The site before us posed a problem of mixed chemistry. It offered exposed aliphatic and aromatic side chains along its helices, interspersed with charges of both signs, so a binder had to cover the greasy patches without leaving a charge buried and unpaired. The target was a HEAT repeat domain-containing protein from Okeania sp. KiyG1, possibly just one domain of it. Every structure and binding outcome here was predicted by computer, and none was measured.

The target sequence: MCIRQTAVVELGICWQHDPETIAIIKKVAMSDRSFYVRQTALELFALLGKNDPCAVIMLKKLAESDDNFYVRRSAIQQLALGWHDEPEMFEFFCDRAYCDPFVREEEWEDNPRQTALEAIIEQYQGNTQIFQILSDRTENDLDEQVQKFALKILKGF

The starting design, an 84-residue helical minibinder: SAYDELLAKALKSGDPRPQRLARHAMENPEDLDEILKEGKKLIKKLKDPKERKRLAKQLEHAYFKGDKPEIDKLFDLIEEELAQ

Computed backbone of the complex, before any changes:
Amino acid sequence: MCIRQTAVVELGICWQHDPETIAIIKKVAMSDRSFYVRQTALELFALLGKNDPCAVIMLKKLAESDDNFYVRRSAIQQLALGWHDEPEMFEFFCDRAYCDPFVREEEWEDNPRQTALEAIIEQYQGNTQIFQILSDRTENDLDEQVQKFALKILKGF
Amino acid sequence: SAYDELLAKALKSGDPRPQRLARHAMENPEDLDEILKEGKKLIKKLKDPKERKRLAKQLEHAYFKGDKPEIDKLFDLIEEELAQ
Repeated sequence: MCIRQTAVVELGICWQHDPETIAIIKKVAMSDRSFYVRQTALELFALLGKNDPCAVIMLKKLAESDDNFYVRRSAIQQLALGWHDEPEMFEFFCDRAYCDPFVREEEWEDNPRQTALEAIIEQYQGNTQIFQILSDRTENDLDEQVQKFALKILKGF
Repeated sequence: SAYDELLAKALKSGDPRPQRLARHAMENPEDLDEILKEGKKLIKKLKDPKERKRLAKQLEHAYFKGDKPEIDKLFDLIEEELAQ
């Protein structure tokens, strides 16, 4: 079986220094019909395009607007790993923690709002707003798993 | 599609390895998104919540890596667990 992911990764790496190839990878991340391919392409771009001046804009758009929660979660994770020091990124993760539209269907699913809270906690230790954010999510998130996560972290305060 | 642009670039490249990969990808257009959905439907039938979470995470990981042998192995394991 030829995996479409394998083609994206290997061709992207093969021509990683060609601006046209990087542009195609970005288009794949933004527009492929398969969420699996979009997720693969965005993660490859995060690896190869660390110094791309449009990286933050693209990853934020995927985190806000992709219709698939796996893709939104992955974009949040990549921003946290590589771009947490960018201007106003803390406020961006707060917005994702409050506003991601995820509705839980299965217990094993990873809610992007929780992924945003994890990014906040891991990357911005000492920020005085974290307690208030966690208190809000404990009380107001519609997802019981997010509520329990936020409460667990508050208890460690 | 942008994916098709990538394959077309490989076919035109004059490079045998990218060309071979692009032809292989075109011959195997399987949609792994549907396979993942089908696997999750089976996992949902398992009785143990810890096993459901574990197998769902393993299946997602195998899908991200494009690891077809591991995907097949996980489907076999899920079906074996359902038979119990």

The binder's first two helices lay against target A7, V8, L11, W15 and I24, while its third and fourth reached target F35, Y36, Y70 and W108. Each variant made its changes to the best design so far and was compared with it.

We began with A to S at position 10 and F to V at position 64, and predicted binding was unchanged. The serine stayed against target L11 and hydrogen-bonded to W15, where the alanine had packed. The valine exchanged contacts with target Q5 and Q39 for Y70 and W108. These may have been even trades, and the starting design stayed in place.

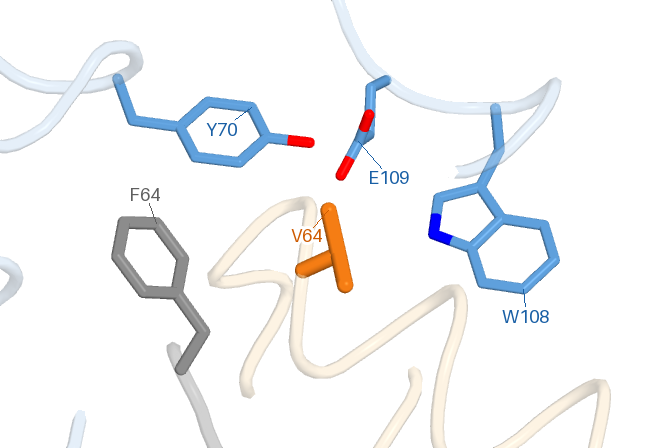
F to V at binder position 64 near target Y70 and W108, the old binder overlaid on the new pose, with the old side chain gray, the new one orange and target residues blue. Dashes in these pictures mark polar contacts in a single prediction; only those that persist from model to model count as bonds in the text.

Next came L to F at position 32 and K to R at position 68, for a predicted gain. On the third helix, the leucine had touched target M1 and Y36; the phenylalanine lay against M1 and C2, whose sulfur-containing side chains are good partners for an aromatic ring. Position 68 kept its contact with target M1, and binder D31 gained a salt bridge to target R4. Either change could have been responsible, and both were carried forward.

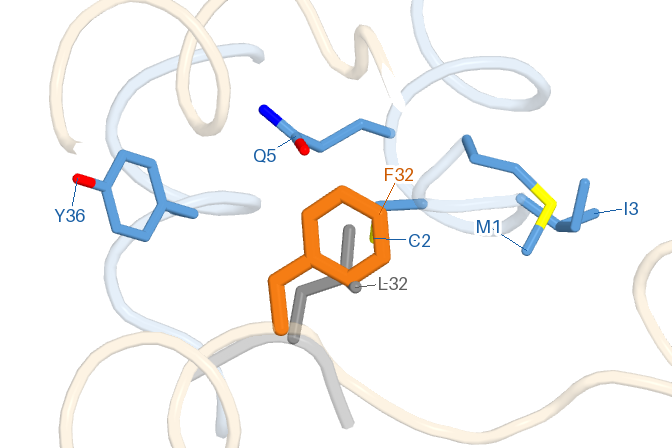
L to F at binder position 32, with target M1, C2 and Y36.

D to E at position 31 with K to V at position 57 produced a large predicted loss. In its loop, the aspartate had paired with target R4 and R33, whereas the longer glutamate held only R33. On the fourth helix, the valine could replace neither the lysine's salt bridge to target D110 nor its hydrogen bond to the W108 backbone. Weakening both polar clusters probably explained the result.

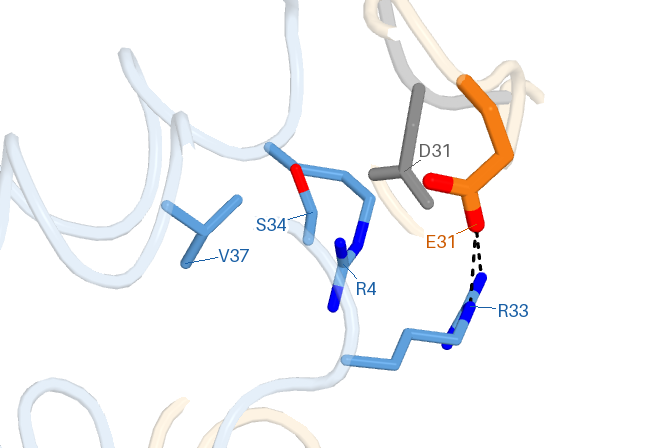
D to E at binder position 31, with target R4, R33 and S34.

The variant with K to R at position 44 and Y to F at position 63 was predicted to bind better. The arginine preserved the salt bridge to target E106 but gave up contact with W108. The phenylalanine left target Y36 and only grazed Q5, while binder F32 and D33 made new contacts with Y36. The benefit may therefore have been indirect. This became the best design so far.

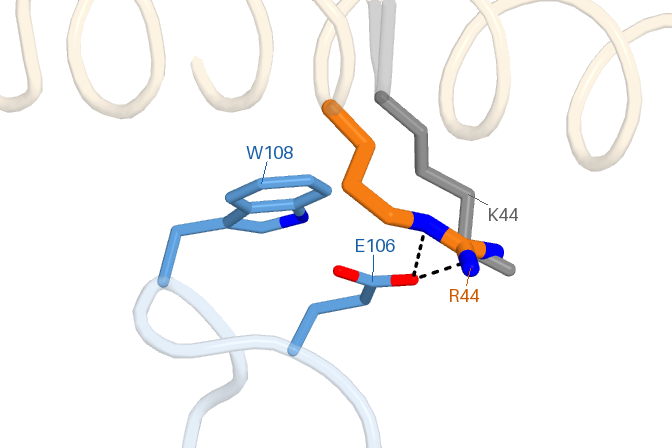
K to R at binder position 44, with target E106 and W108.

With P to R at position 29 and F to Y at position 32, predicted binding was reduced. The tyrosine kept the phenylalanine's contacts and added a hydrogen bond to the backbone of target M1. However, position 29 lost its backbone hydrogen bond to target R33, and binder D33 lost its bonds to target S34 and F35. Removing the proline may have loosened the loop.

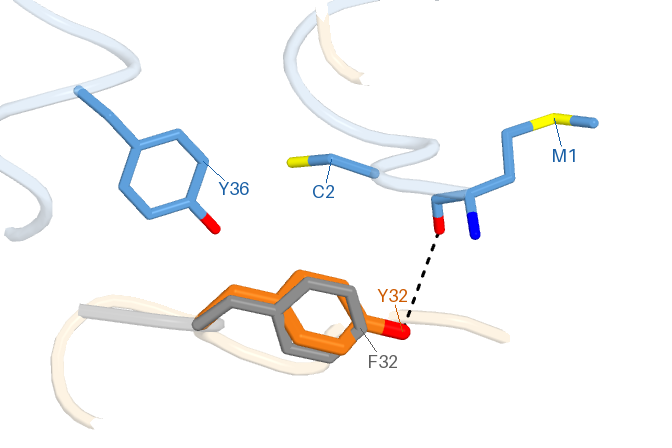
F to Y at binder position 32, with target M1, C2 and Y36.

D to E at position 33 and F to M at position 63 were together predicted to be harmless. The glutamate still rested on target F35 and Y36 without the aspartate's hydrogen bonds, and the backbone of the methionine bonded to target Q5. Binder D31 also lost its salt bridges, so the contacts did not readily explain the tie. Neither change was kept.

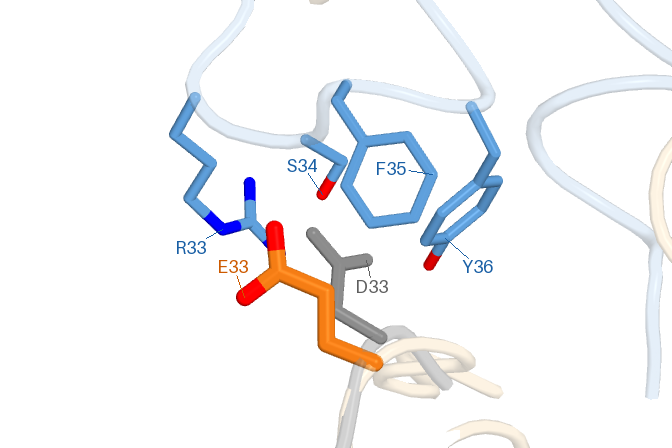
D to E at binder position 33, with target S34, F35 and Y36.

On the first helix, A to V at position 2 and E to V at position 5 were expected to reduce affinity sharply. The alanine had nestled against target K27 and V28, and the glutamate had touched I24 and paired with K27. The variant could not be placed reliably, so its contacts were unknown. Valine removed a charge partner and favors helices less than either original residue, which may have mattered.

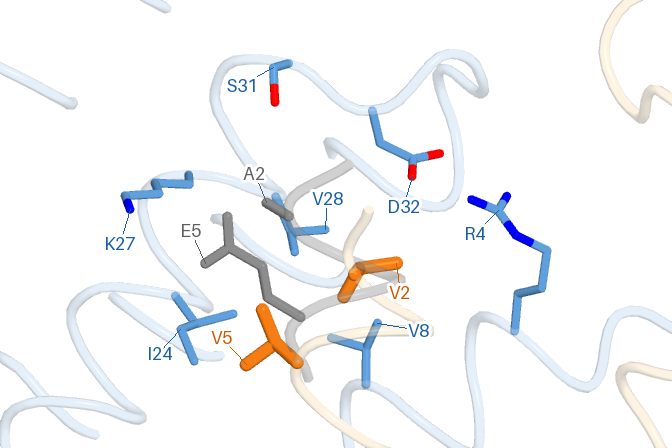
A to V at binder position 2 and E to V at position 5, overlaid on the earlier design's pose, with target I24, K27 and V28.

K to E at position 9 with R to Q at position 44 was predicted to bind far worse. No trustworthy arrangement of the complex emerged. The lysine had lain on target W15 and paired with D18 and E20, so a glutamate there would presumably have been repelled. The neutral glutamine, meanwhile, could not reproduce the arginine's salt bridge to target E106.

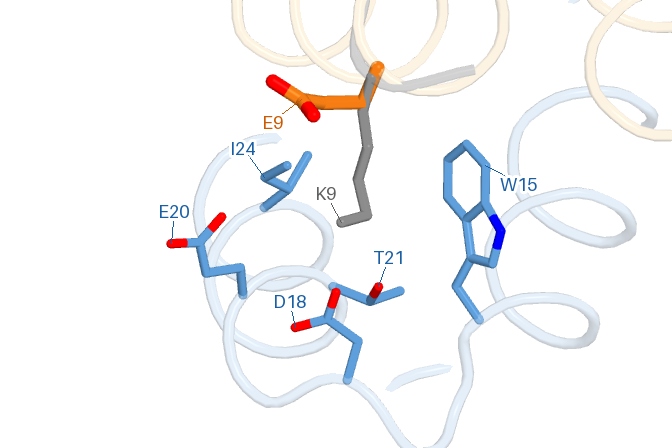
K to E at binder position 9, with target W15, D18 and E20.

Then came Y to M at position 3 and K to Y at position 53, and predicted binding was improved. The flexible methionine covered target R4 and V8, as the tyrosine had. On the fourth helix, the new tyrosine kept the lysine's contact with target W108 and added E107. A broad ring plausibly suited that exposed tryptophan, although its effect was not tested alone. Both changes entered the best design so far.

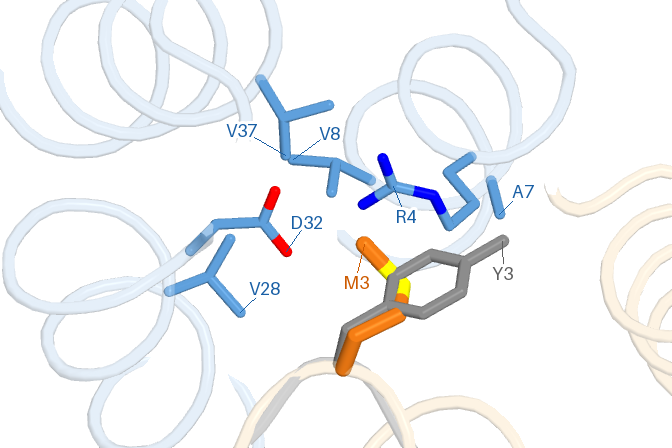
Y to M at binder position 3, with target R4 and V8.

N to D at position 28 and K to V at position 40 left predicted binding about where it was. Loop position 28 still touched target I3. The valine lost the lysine's hydrogen bond to target Y70 but stayed against W108, suggesting that the bond was dispensable. The pair was not adopted.

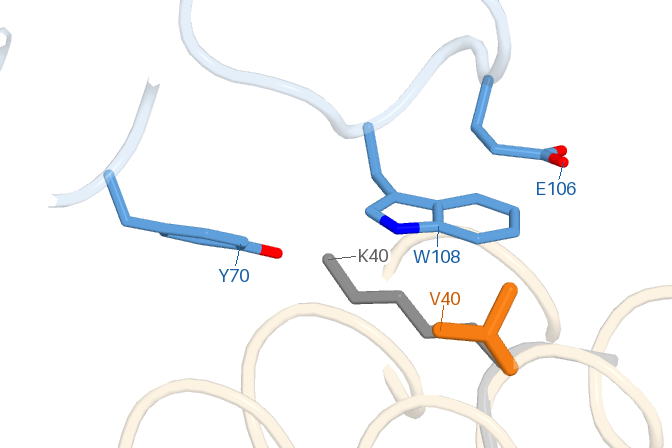
K to V at binder position 40, with target Y70 and W108.

L to M at position 7 and A to T at position 56 gave a steep predicted loss. Leucine and methionine alike only brushed target A7 and L11. The alanine had packed against target W108, whereas the threonine found no stable partner, perhaps because its branched side chain did not fit. Binder L21 and A25 also lost contact with target A7 and I3, respectively, hinting at a wider shift.

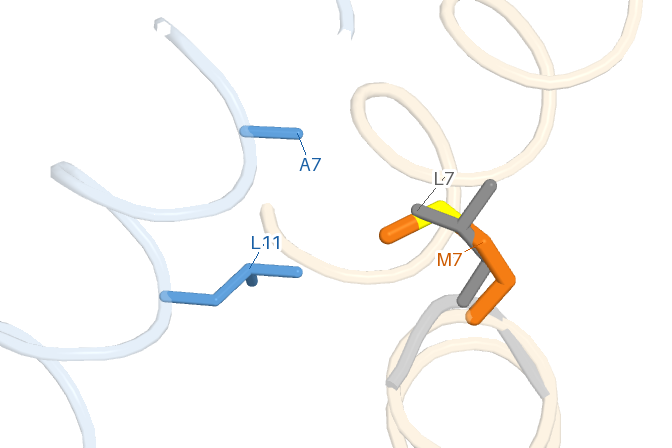
L to M at binder position 7, with target A7 and L11.

R to Y at position 17, combined with N to D at position 28, was predicted to be harmful. The arginine had no lasting target contact by this stage, and the tyrosine merely skimmed target E10. The aspartate stayed on target I3. Its earlier tolerance cast suspicion on the tyrosine, but similar loop contacts had been lost both times, leaving the cause unclear.

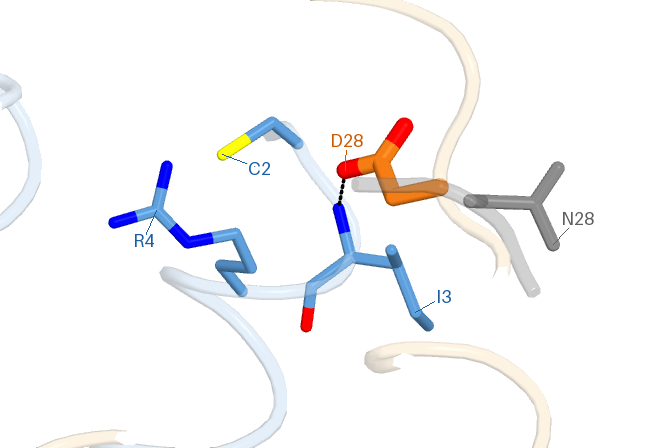
N to D at binder position 28, with target C2, I3 and R4.

For L to M at position 21 and F to H at position 32, the outcome was a predicted loss. The methionine kept the leucine's contacts with target A7, E10 and L11 and added T6. The histidine stayed on target M1 and C2 and gained hydrogen bonds. Like the earlier tyrosine, it may have been too polar for this spot, though neither was tested alone.

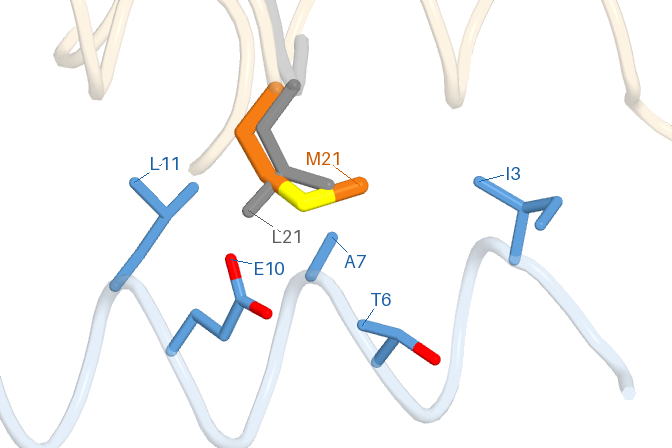
L to M at binder position 21, with target T6, A7, E10 and L11.

H to Y at position 24 and K to L at position 40 made no appreciable difference to predicted binding. One ring replaced another against target I3. The leucine, like the valine before it, covered target W108 without bonding to Y70, again suggesting that nonpolar contact sufficed. The best design so far was retained.

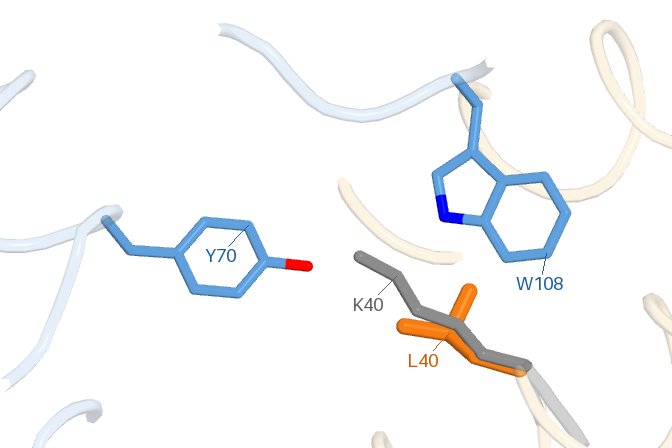
K to L at binder position 40, with target Y70 and W108.

A to D at position 2 with D to Y at position 33 was expected to reduce affinity greatly. The new aspartate hydrogen-bonded to target S31 but put a charge against nonpolar V28. The tyrosine touched target F35 without the old hydrogen bonds to S34 and the F35 backbone, and binder D31 lost its salt bridges. Similar polar losses had been tolerated before, so the new charge or the added bulk may have contributed.

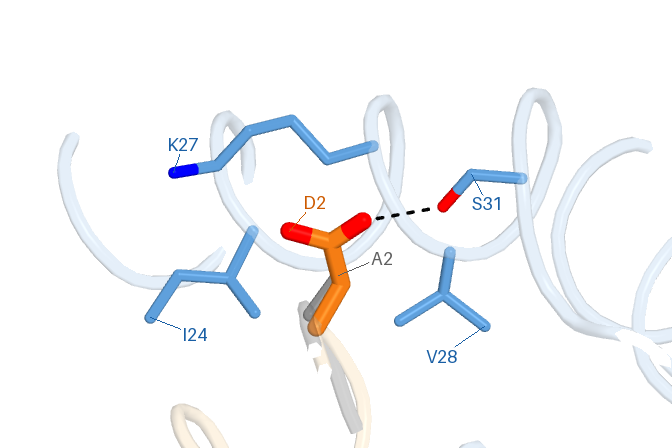
A to D at binder position 2, with target K27, V28 and S31.

After L to I at position 6 and D to M at position 33, predicted binding was much reduced. The complex was too uncertain for new contacts to be read. The leucine had fitted among target V8, L11 and I24, where isoleucine's branch nearer the backbone may have been awkward. The methionine side chain could not have supplied the aspartate's hydrogen bonds.

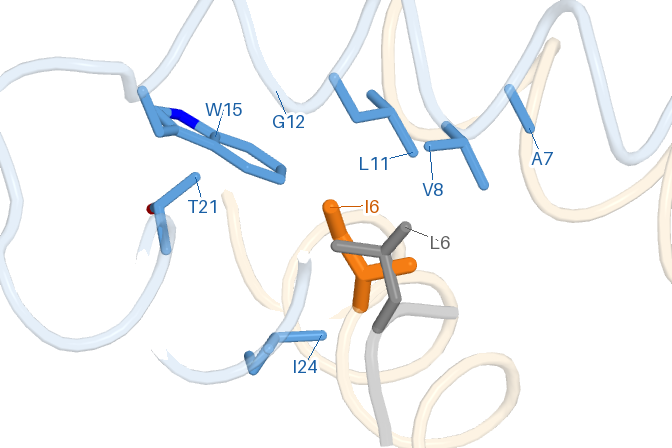
L to I at binder position 6, with target V8, L11 and I24.

The variant carrying P to L at position 49 and F to M at position 63 was predicted to bind worse. Position 49 made only glancing contact with target E107, before and after. The methionine kept a backbone hydrogen bond to target Y36 but lost the packing that the ring now provided. Since methionine had been tolerated earlier, its cost may have depended on context, or the proline may have helped shape the fourth helix.

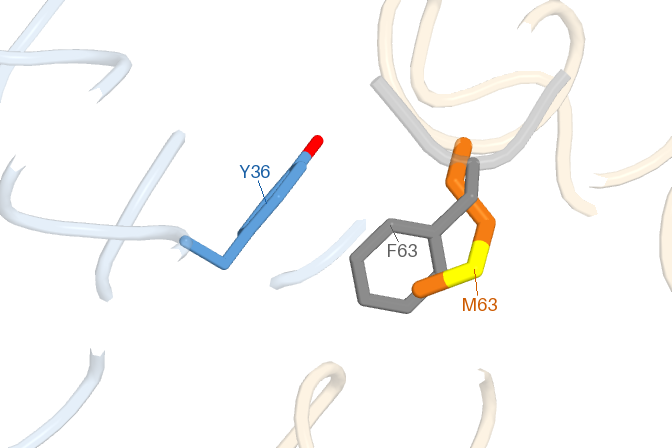
F to M at binder position 63, with target Y36.

D to E at position 33 with F to N at position 64 brought a large predicted loss. The glutamate kept the bond to the backbone of target F35 but lost S34. By now the phenylalanine sat among target F35, Y36, Q39 and Y70, and the asparagine offered only a backbone bond to Q5. Earlier variants had tolerated glutamate at 33 and valine at 64, so losing a nonpolar group at 64 seemed the likelier cause.

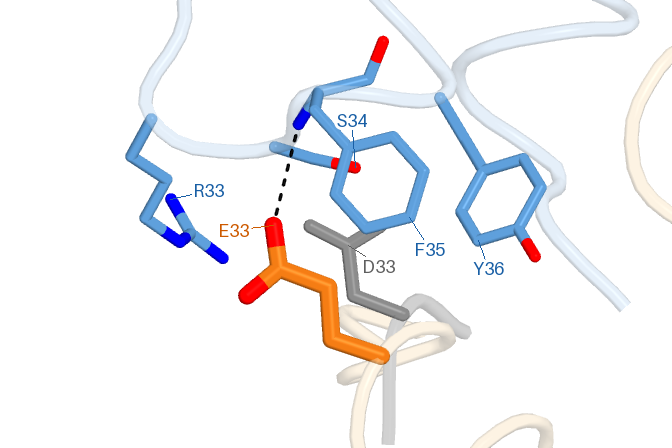
D to E at binder position 33, with target S34, F35 and Y36.

The best design overall combined Y to M at position 3, L to F at 32, K to R at 44, K to Y at 53, Y to F at 63 and K to R at 68. It was predicted to bind far better than the start, with a confidently modelled interface.

Its sequence: SAMDELLAKALKSGDPRPQRLARHAMENPEDFDEILKEGKKLIRKLKDPKERYRLAKQLEHAFFKGDRPEIDKLFDLIEEELAQ

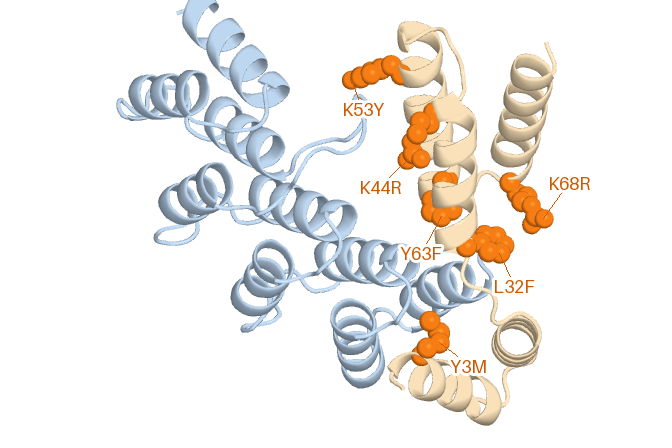
The final complex, with the target pale blue, the binder pale orange and side chains that differ from the start as orange spheres.

So what did this target want? Because changes came in pairs, the lessons for single positions remained inferences. The predictions favored nonpolar cover for target V8, L11, W15 and I24, supplied by binder M3, L6, A10, P18 and L21. They favored phenylalanine at binder position 32 against target M1 and C2, and nonpolar side chains at 63 and 64 near the target's aromatic cluster. Around target W108, they favored binder Y53 and a small A56, while position 40 accepted lysine, valine or leucine.

Around those patches, the favored designs matched charges: binder E5 with target K27, K9 with D18 and E20, R44 with E106, and K57 with D110. Binder D31 and D33 supplied polar contacts to target R4, R33 and S34, though some could be spared. The predictions argued against reversing or removing those complementary charges, enlarging the alanines at binder positions 2 and 56, putting bulky nonpolar groups at 33, and making 32 or 64 more polar, even in exchange for a new hydrogen bond.